Q: How does the starting nanobody sit on its target, a winged helix-turn-helix transcriptional regulator from Gammaproteobacteria?

Starting design: QWQLVESGGGLVQAGGSLRLSCTASGFTSDFAFMGWYRQTAGNEREWVAFILSNGDIFYADSVKGRFTISRDNAKNTVYLQMNSLKPEDTAVYYCATSSYDDSDRESWGQGTPVTVSS

Target: MQNTKKTRELLTHAEDVERYLKHLANKTRLRVMGSLLEQELSVTDLLKRIPVTQPVLSQHLALLRDASLVATRRDGQVIYYRIADTRIHRTMSLLTDFFCKSGDG

A model of the two together, with the target as the first chain:
Amino acid sequence: MQNTKKTRELLTHAEDVERYLKHLANKTRLRVMGSLLEQELSVTDLLKRIPVTQPVLSQHLALLRDASLVATRRDGQVIYYRIADTRIHRTMSLLTDFFCKSGDG
Amino acid sequence: QWQLVESGGGLVQAGGSLRLSCTASGFTSDFAFMGWYRQTAGNEREWVAFILSNGDIFYADSVKGRFTISRDNAKNTVYLQMNSLKPEDTAVYYCATSSYDDSDRESWGQGTPVTVSS
Repeated sequence: MQNTKKTRELLTHAEDVERYLKHLANKTRLRVMGSLLEQELSVTDLLKRIPVTQPVLSQHLALLRDASLVATRRDGQVIYYRIADTRIHRTMSLLTDFFCKSGDG
Repeated sequence: QWQLVESGGGLVQAGGSLRLSCTASGFTSDFAFMGWYRQTAGNEREWVAFILSNGDIFYADSVKGRFTISRDNAKNTVYLQMNSLKPEDTAVYYCATSSYDDSDRESWGQGTPVTVSS
């Protein structure tokens, strides 16, 4: 069995894991990521879904973009955000398993 | 708790200029953003300009090219240079900020009135 070896290997990446988790440890950033799971959205679209002011949302989007967790695409005058780190899909799926009931849908 | 002190408002003729300043005090200076809202009578506050912690700057469309926001991190102070003022810019201007640790919670100052006469 390699589980103990994999666990010890994970601990050598503790700083990277801490950094990744810290970017997710905020309710607004989680709502951004959840909103982006299946679609690209503009700031205007995100503001419709997330009850914060534009300065607050813009700050969170900048943090996520600077960490390369989201990326942008321009379409004319509109900037769209998308998830850029595929680990986010797995992380959000795990959180769904922890906090949401299976079979609701 | 943040304390925000705005200054620089007043009466000015259309086409004129004002410079607003806002100093944040009361604890450490790690803020998520600093910026300005304004409010006319009977309307909701609207954002005007803000600077994010990474230095990115945003302006509302109605003020682009006329207003310039800047900050002095050593003094925890943000400035709004307002040029080419129009009567439509008449409002109470509020400084706003949030801490880096809780960027969802905004704090506002008491506001500084700006009146632009024709």

A: It lies along the target helix containing P55, S58 and Q59, using CDR1, CDR2 and framework residues, while CDR3 reaches target K27, T28, T53 and H60. Numbering is sequential along each chain. All structures and effects here come from computational prediction, not measurement.

Q: What do the replacements L52F and D104N do in the first trial?

A: Binder L52 rests against target S58 and Q59, while D104 forms a salt bridge with target K27 and hydrogen bonds with T28 and H60. The pair gives a large predicted loss. No reliable pose emerges, but crowding or the missing charge could be responsible.

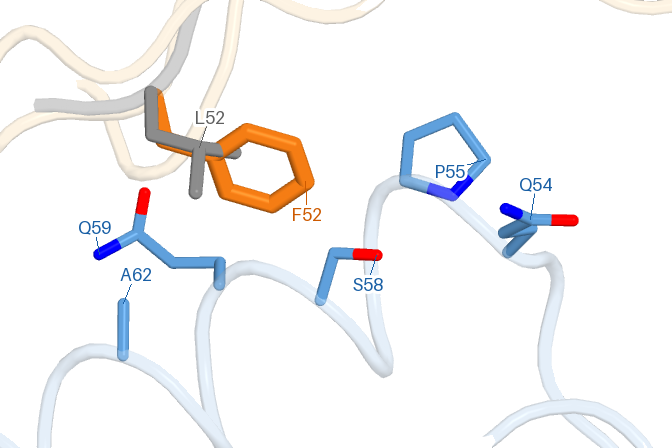
L52F, overlaid on the earlier pose near target S58 and Q59, with the old side chain gray, the new orange and target residues blue. Dashes in these pictures mark polar contacts in a single prediction; the text goes by what most predictions agree on, which may be fewer bonds.

Q: What about A32T with L52N?

A: Both original residues touch target Q59, and L52 also meets S58. This is expected to reduce affinity sharply. The variant cannot be placed with confidence; polar groups may suit these packing positions poorly.

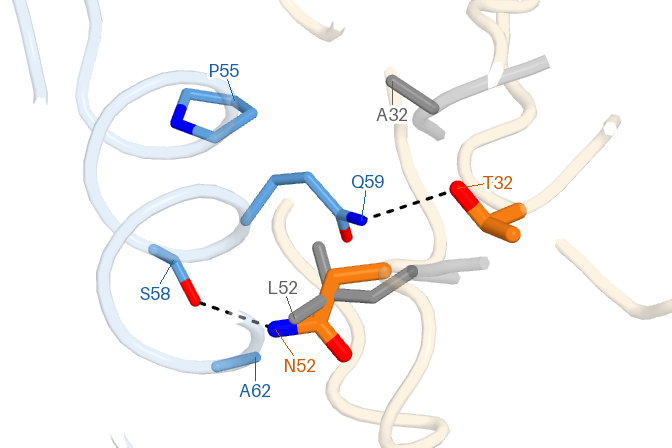
A32T and L52N beside target S58 and Q59.

Q: And L52D with D104R?

A: These replace the leucine against the target helix and the aspartate paired with target K27. They are predicted to be strongly deleterious. The new contacts are unknown, though arginine could repel K27, and burying a charge at 52 could be costly.

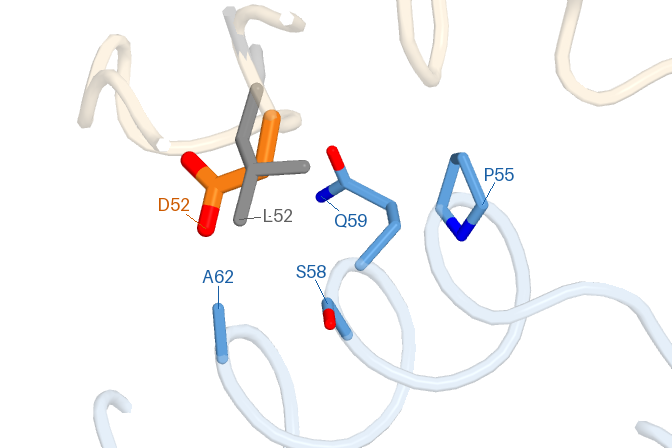
L52D, overlaid on the earlier pose near target S58 and Q59.

Q: How do F50N and S53D fare?

A: Binder F50 covers target P55 and S58, and S53 hydrogen-bonds to target Q59, partly through the backbone. The predicted loss is large. With no dependable pose, lost aromatic surface and disturbed hydrogen bonding are only possible explanations.

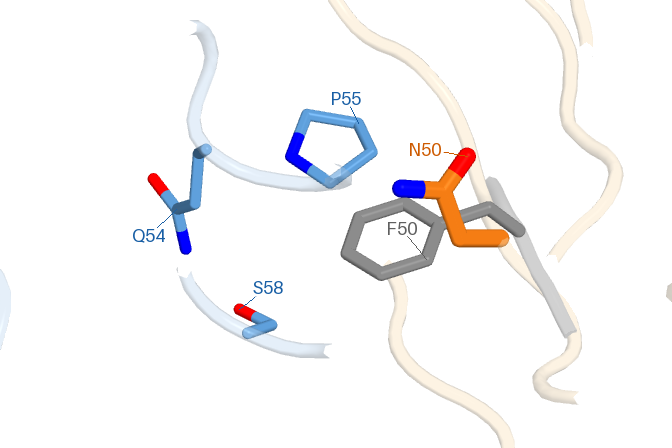
F50N, overlaid on the earlier pose near target P55 and S58.

Q: What happens with F33I and L52T?

A: Binder F33 lies against target P55 and V56, and L52 against S58 and Q59. Modelled affinity falls steeply, and the placement is uncertain. Smaller, beta-branched side chains may fail to reach across the helix.

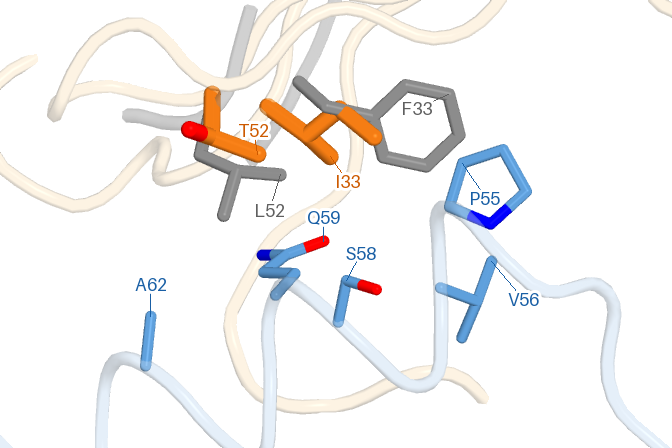
F33I and L52T with target P55, V56, S58 and Q59.

Q: And L52Y with S103V?

A: Besides the leucine's helix contact, this affects binder S103's hydrogen bond to target H60. A large loss is predicted, with no clear pose. Tyrosine may be too bulky, and valine's share cannot be separated.

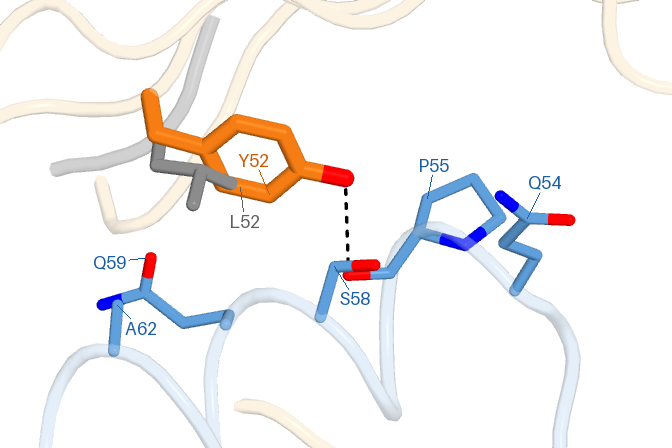
L52Y near target S58, Q59 and A62.

Q: What about A32P with D104N?

A: Binder A32 touches target Q59, and D104 links target K27, T28 and H60. The combination is expected to reduce affinity greatly. The interface is unresolved; proline might distort CDR1, while asparagine cannot form a salt bridge.

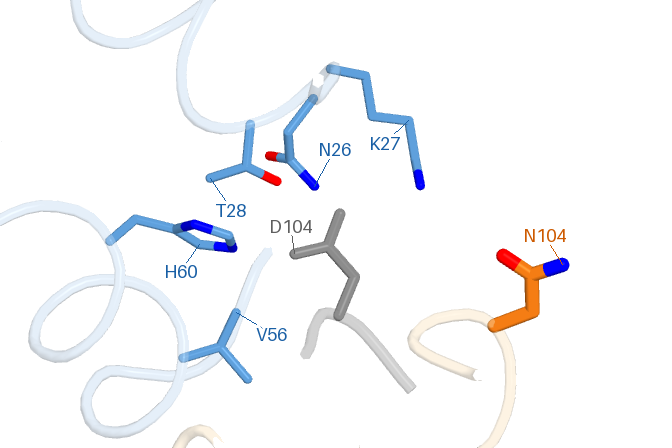
D104N, overlaid on the earlier pose near target K27, T28 and H60.

Q: How does the trial of L52H and D104Y turn out?

A: Again the leucine on target S58 and Q59 goes, along with the aspartate at target K27. This is predicted to be highly deleterious. No trustworthy geometry results, but rings may fit poorly at either site.

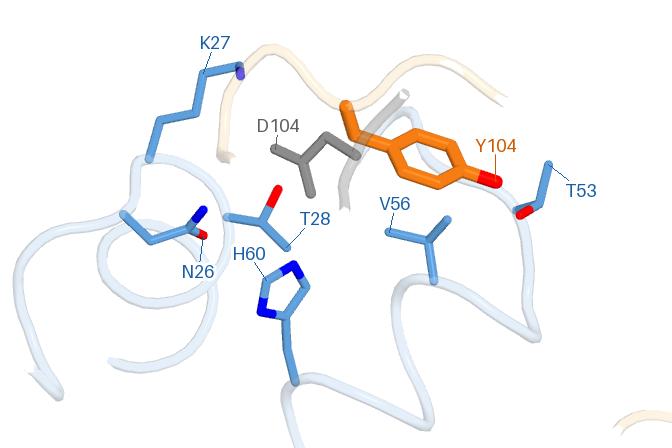
D104Y, overlaid on the earlier pose near target K27, T28 and H60.

Q: What do F33D and D56A do?

A: Binder F33 covers target P55 and V56, while D56 forms a salt bridge with target R65. The result is a large predicted loss, without a settled pose. A carboxylate facing nonpolar residues is a plausible cause, though the removed bridge may contribute.

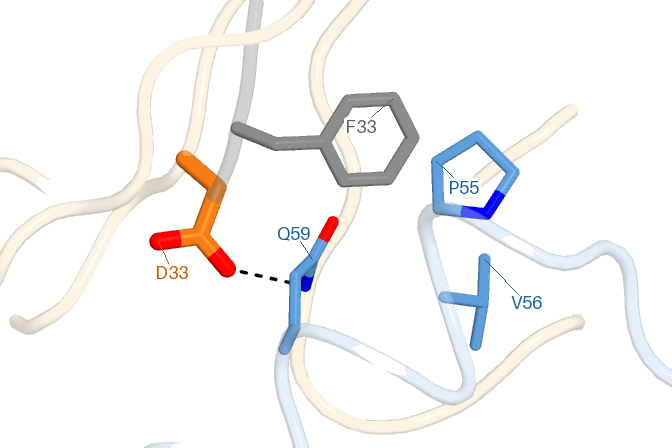
F33D beside target P55, V56 and Q59.

Q: And F33Y with N54D?

A: The ring on target P55 and V56 gains a hydroxyl, and binder N54, which hydrogen-bonds to target D66, becomes acidic. A loss is predicted, though smaller than those so far. The pose is uncertain, but repulsion between binder D54 and target D66 could explain it.

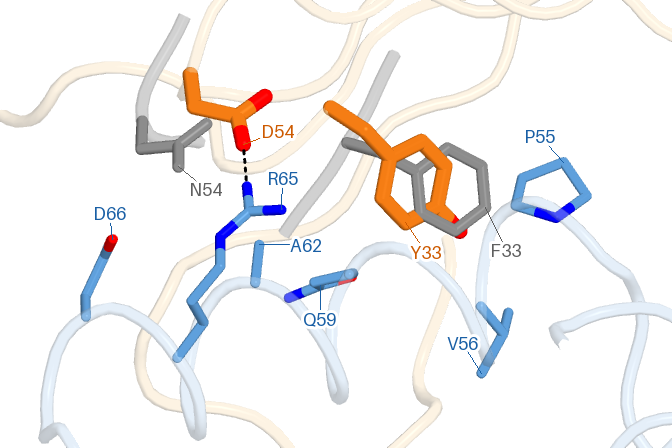
F33Y and N54D with target P55, V56 and D66.

Q: What about D56W with Y100E?

A: Binder D56 pairs with target R65, and Y100 touches target L63. The change is predicted to be deleterious, so the start remains the running best. Binder W56 leans on R65, while E100 finds no stable partner. Binder D104 gains a hydrogen bond to target N26, but N54 loses its bond to target D66. The lost contacts may outweigh the new ones.

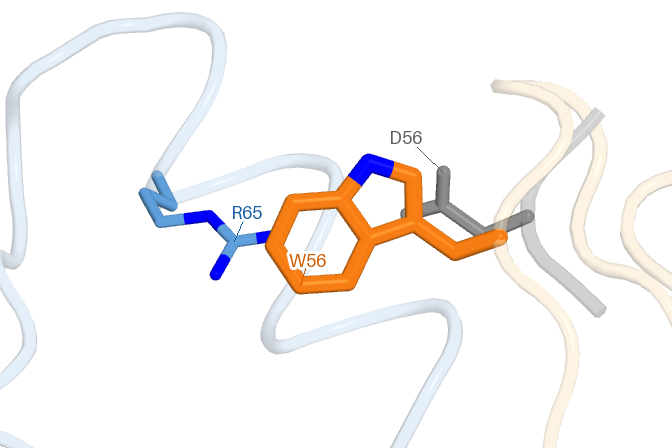
D56W beside target R65.

Q: How do F58H and S103P fare?

A: Binder F58 touches target S58, and S103 hydrogen-bonds to target H60. They bring a predicted gain, and both are carried into the new running best. Binder H58 makes no lasting contact, P103 rests against target H60, and D104 adds a hydrogen bond to target N26. Proline may steady CDR3 in a useful shape, although neither replacement is tested alone.

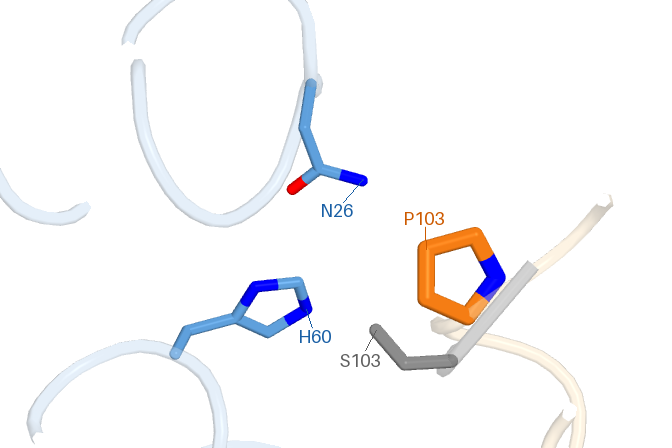
S103P with target N26 and H60.

Q: On that background, what do A32L and D104H do?

A: Binder A32 meets target Q59, and D104 now engages target N26, K27, T28 and H60. Affinity is expected to drop far below the running best. No firm pose emerges; leucine may crowd Q59, and histidine probably cannot sustain the aspartate's network.

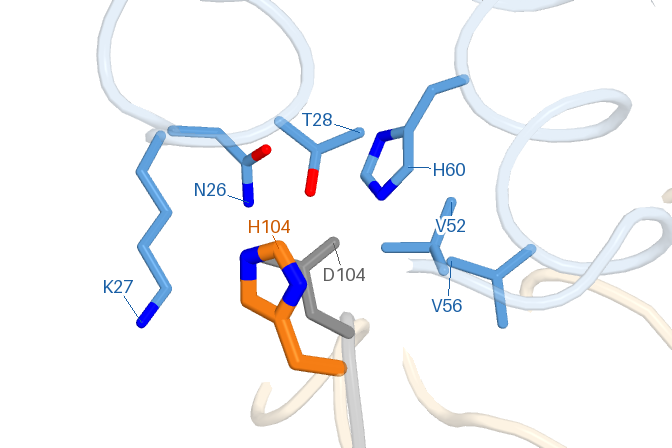
D104H among target N26, K27, T28 and H60.

Q: And D102I with E106R?

A: Binder D102 has no consistent partner, whereas E106 hydrogen-bonds to target T53 and lies against T53 and V56. The predicted loss is large, and the new contacts are undetermined. Removing acids and adding arginine may be unfavorable near target K27.

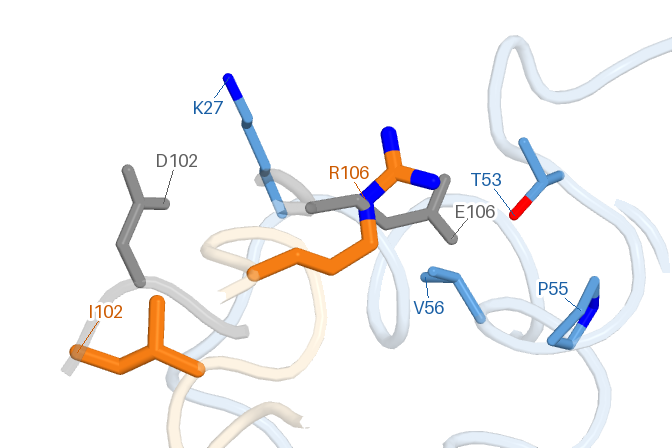
D102I and E106R with target K27, T53 and V56.

Q: What about L52Y with E106K?

A: Binder L52 contacts target S58 and Q59, and E106 contacts T53 and V56. Replacing both is predicted to be strongly deleterious. Without a credible pose, excess bulk at 52 and reversed charge at 106 both remain suspects.

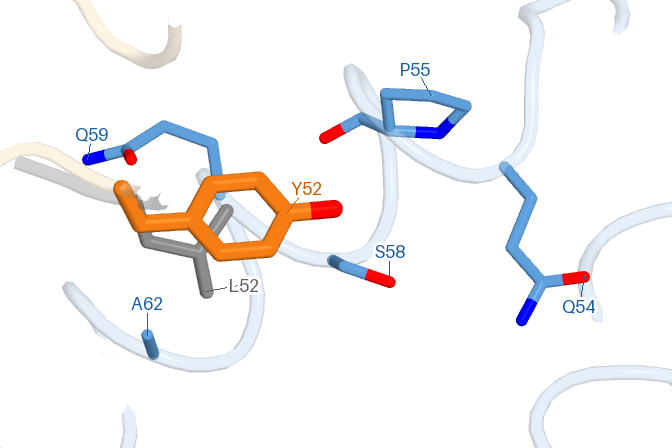
L52Y, overlaid on the earlier pose near target S58 and Q59.

Q: What happens with F33Y and Y100L?

A: Binder F33 touches target P55 and V56, while Y100 has no persistent contact in the running best. The pair is expected to enhance affinity, and both are kept. Binder Y33 sits on target P55, and L100 just grazes target Q59. These contacts do not explain the gain. It does suggest that N54D drove the earlier loss with F33Y, although the background differs.

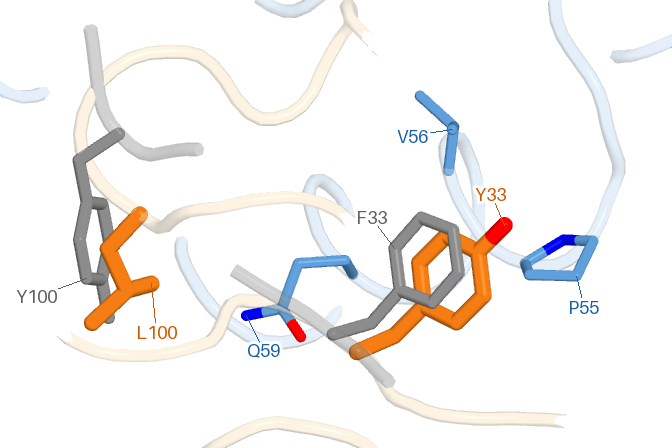
F33Y and Y100L with target P55, V56 and Q59.

Q: And Y33W with E106R?

A: Binder Y33 rests on target P55, and E106 on T53 and V56. This gives a large predicted loss and no convincing placement, so neither is kept. Tryptophan may be oversized, but E106R also appears in an earlier large loss.

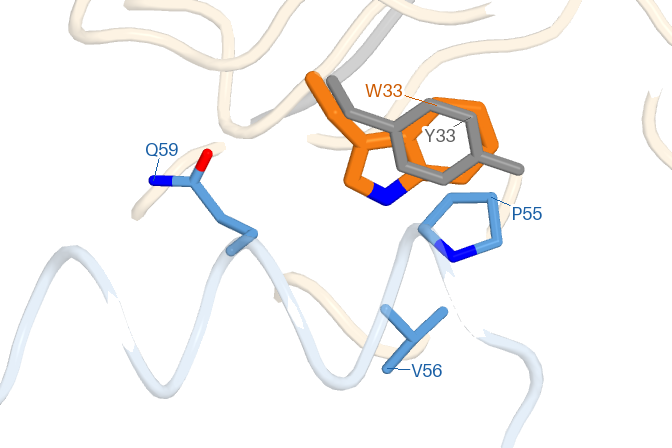
Y33W near target P55, V56 and Q59.

Q: Which design ranks highest overall?

A: The one carrying F33Y, F58H, Y100L and S103P. It shows a large predicted gain over the start, with moderate confidence in its modelled interface.

Its sequence: QWQLVESGGGLVQAGGSLRLSCTASGFTSDFAYMGWYRQTAGNEREWVAFILSNGDIHYADSVKGRFTISRDNAKNTVYLQMNSLKPEDTAVYYCATSSLDDPDRESWGQGTPVTVSS

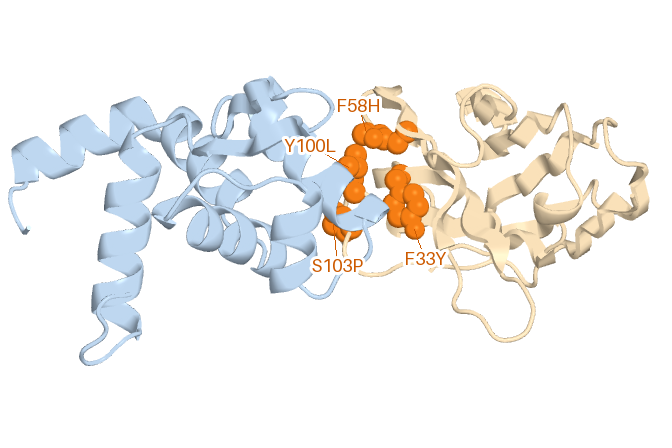
The whole final complex, with the target pale blue, the binder pale orange and side chains that differ from the start as orange spheres.

Q: What does this target want from a binder?

A: The predictions favor aromatic side chains around target P55, supplied by binder Y33, Y37, W47 and F50. Along the helix, they favor small A32 and aliphatic L52 against target Q59, with binder S53 and N54 hydrogen-bonding to target Q59 and D66. In CDR3, they favor P103 against target H60, acidic D104 at target N26, K27, T28 and H60, and E106 at target T53.

Because the replacements come in pairs, individual preferences are inferences. Still, the predictions argue against aromatic or polar residues at binder position 52, enlarging 32, removing the rings at 33 or 50, an acid facing target D66, losing the aspartate at 104, and positive charge at 106.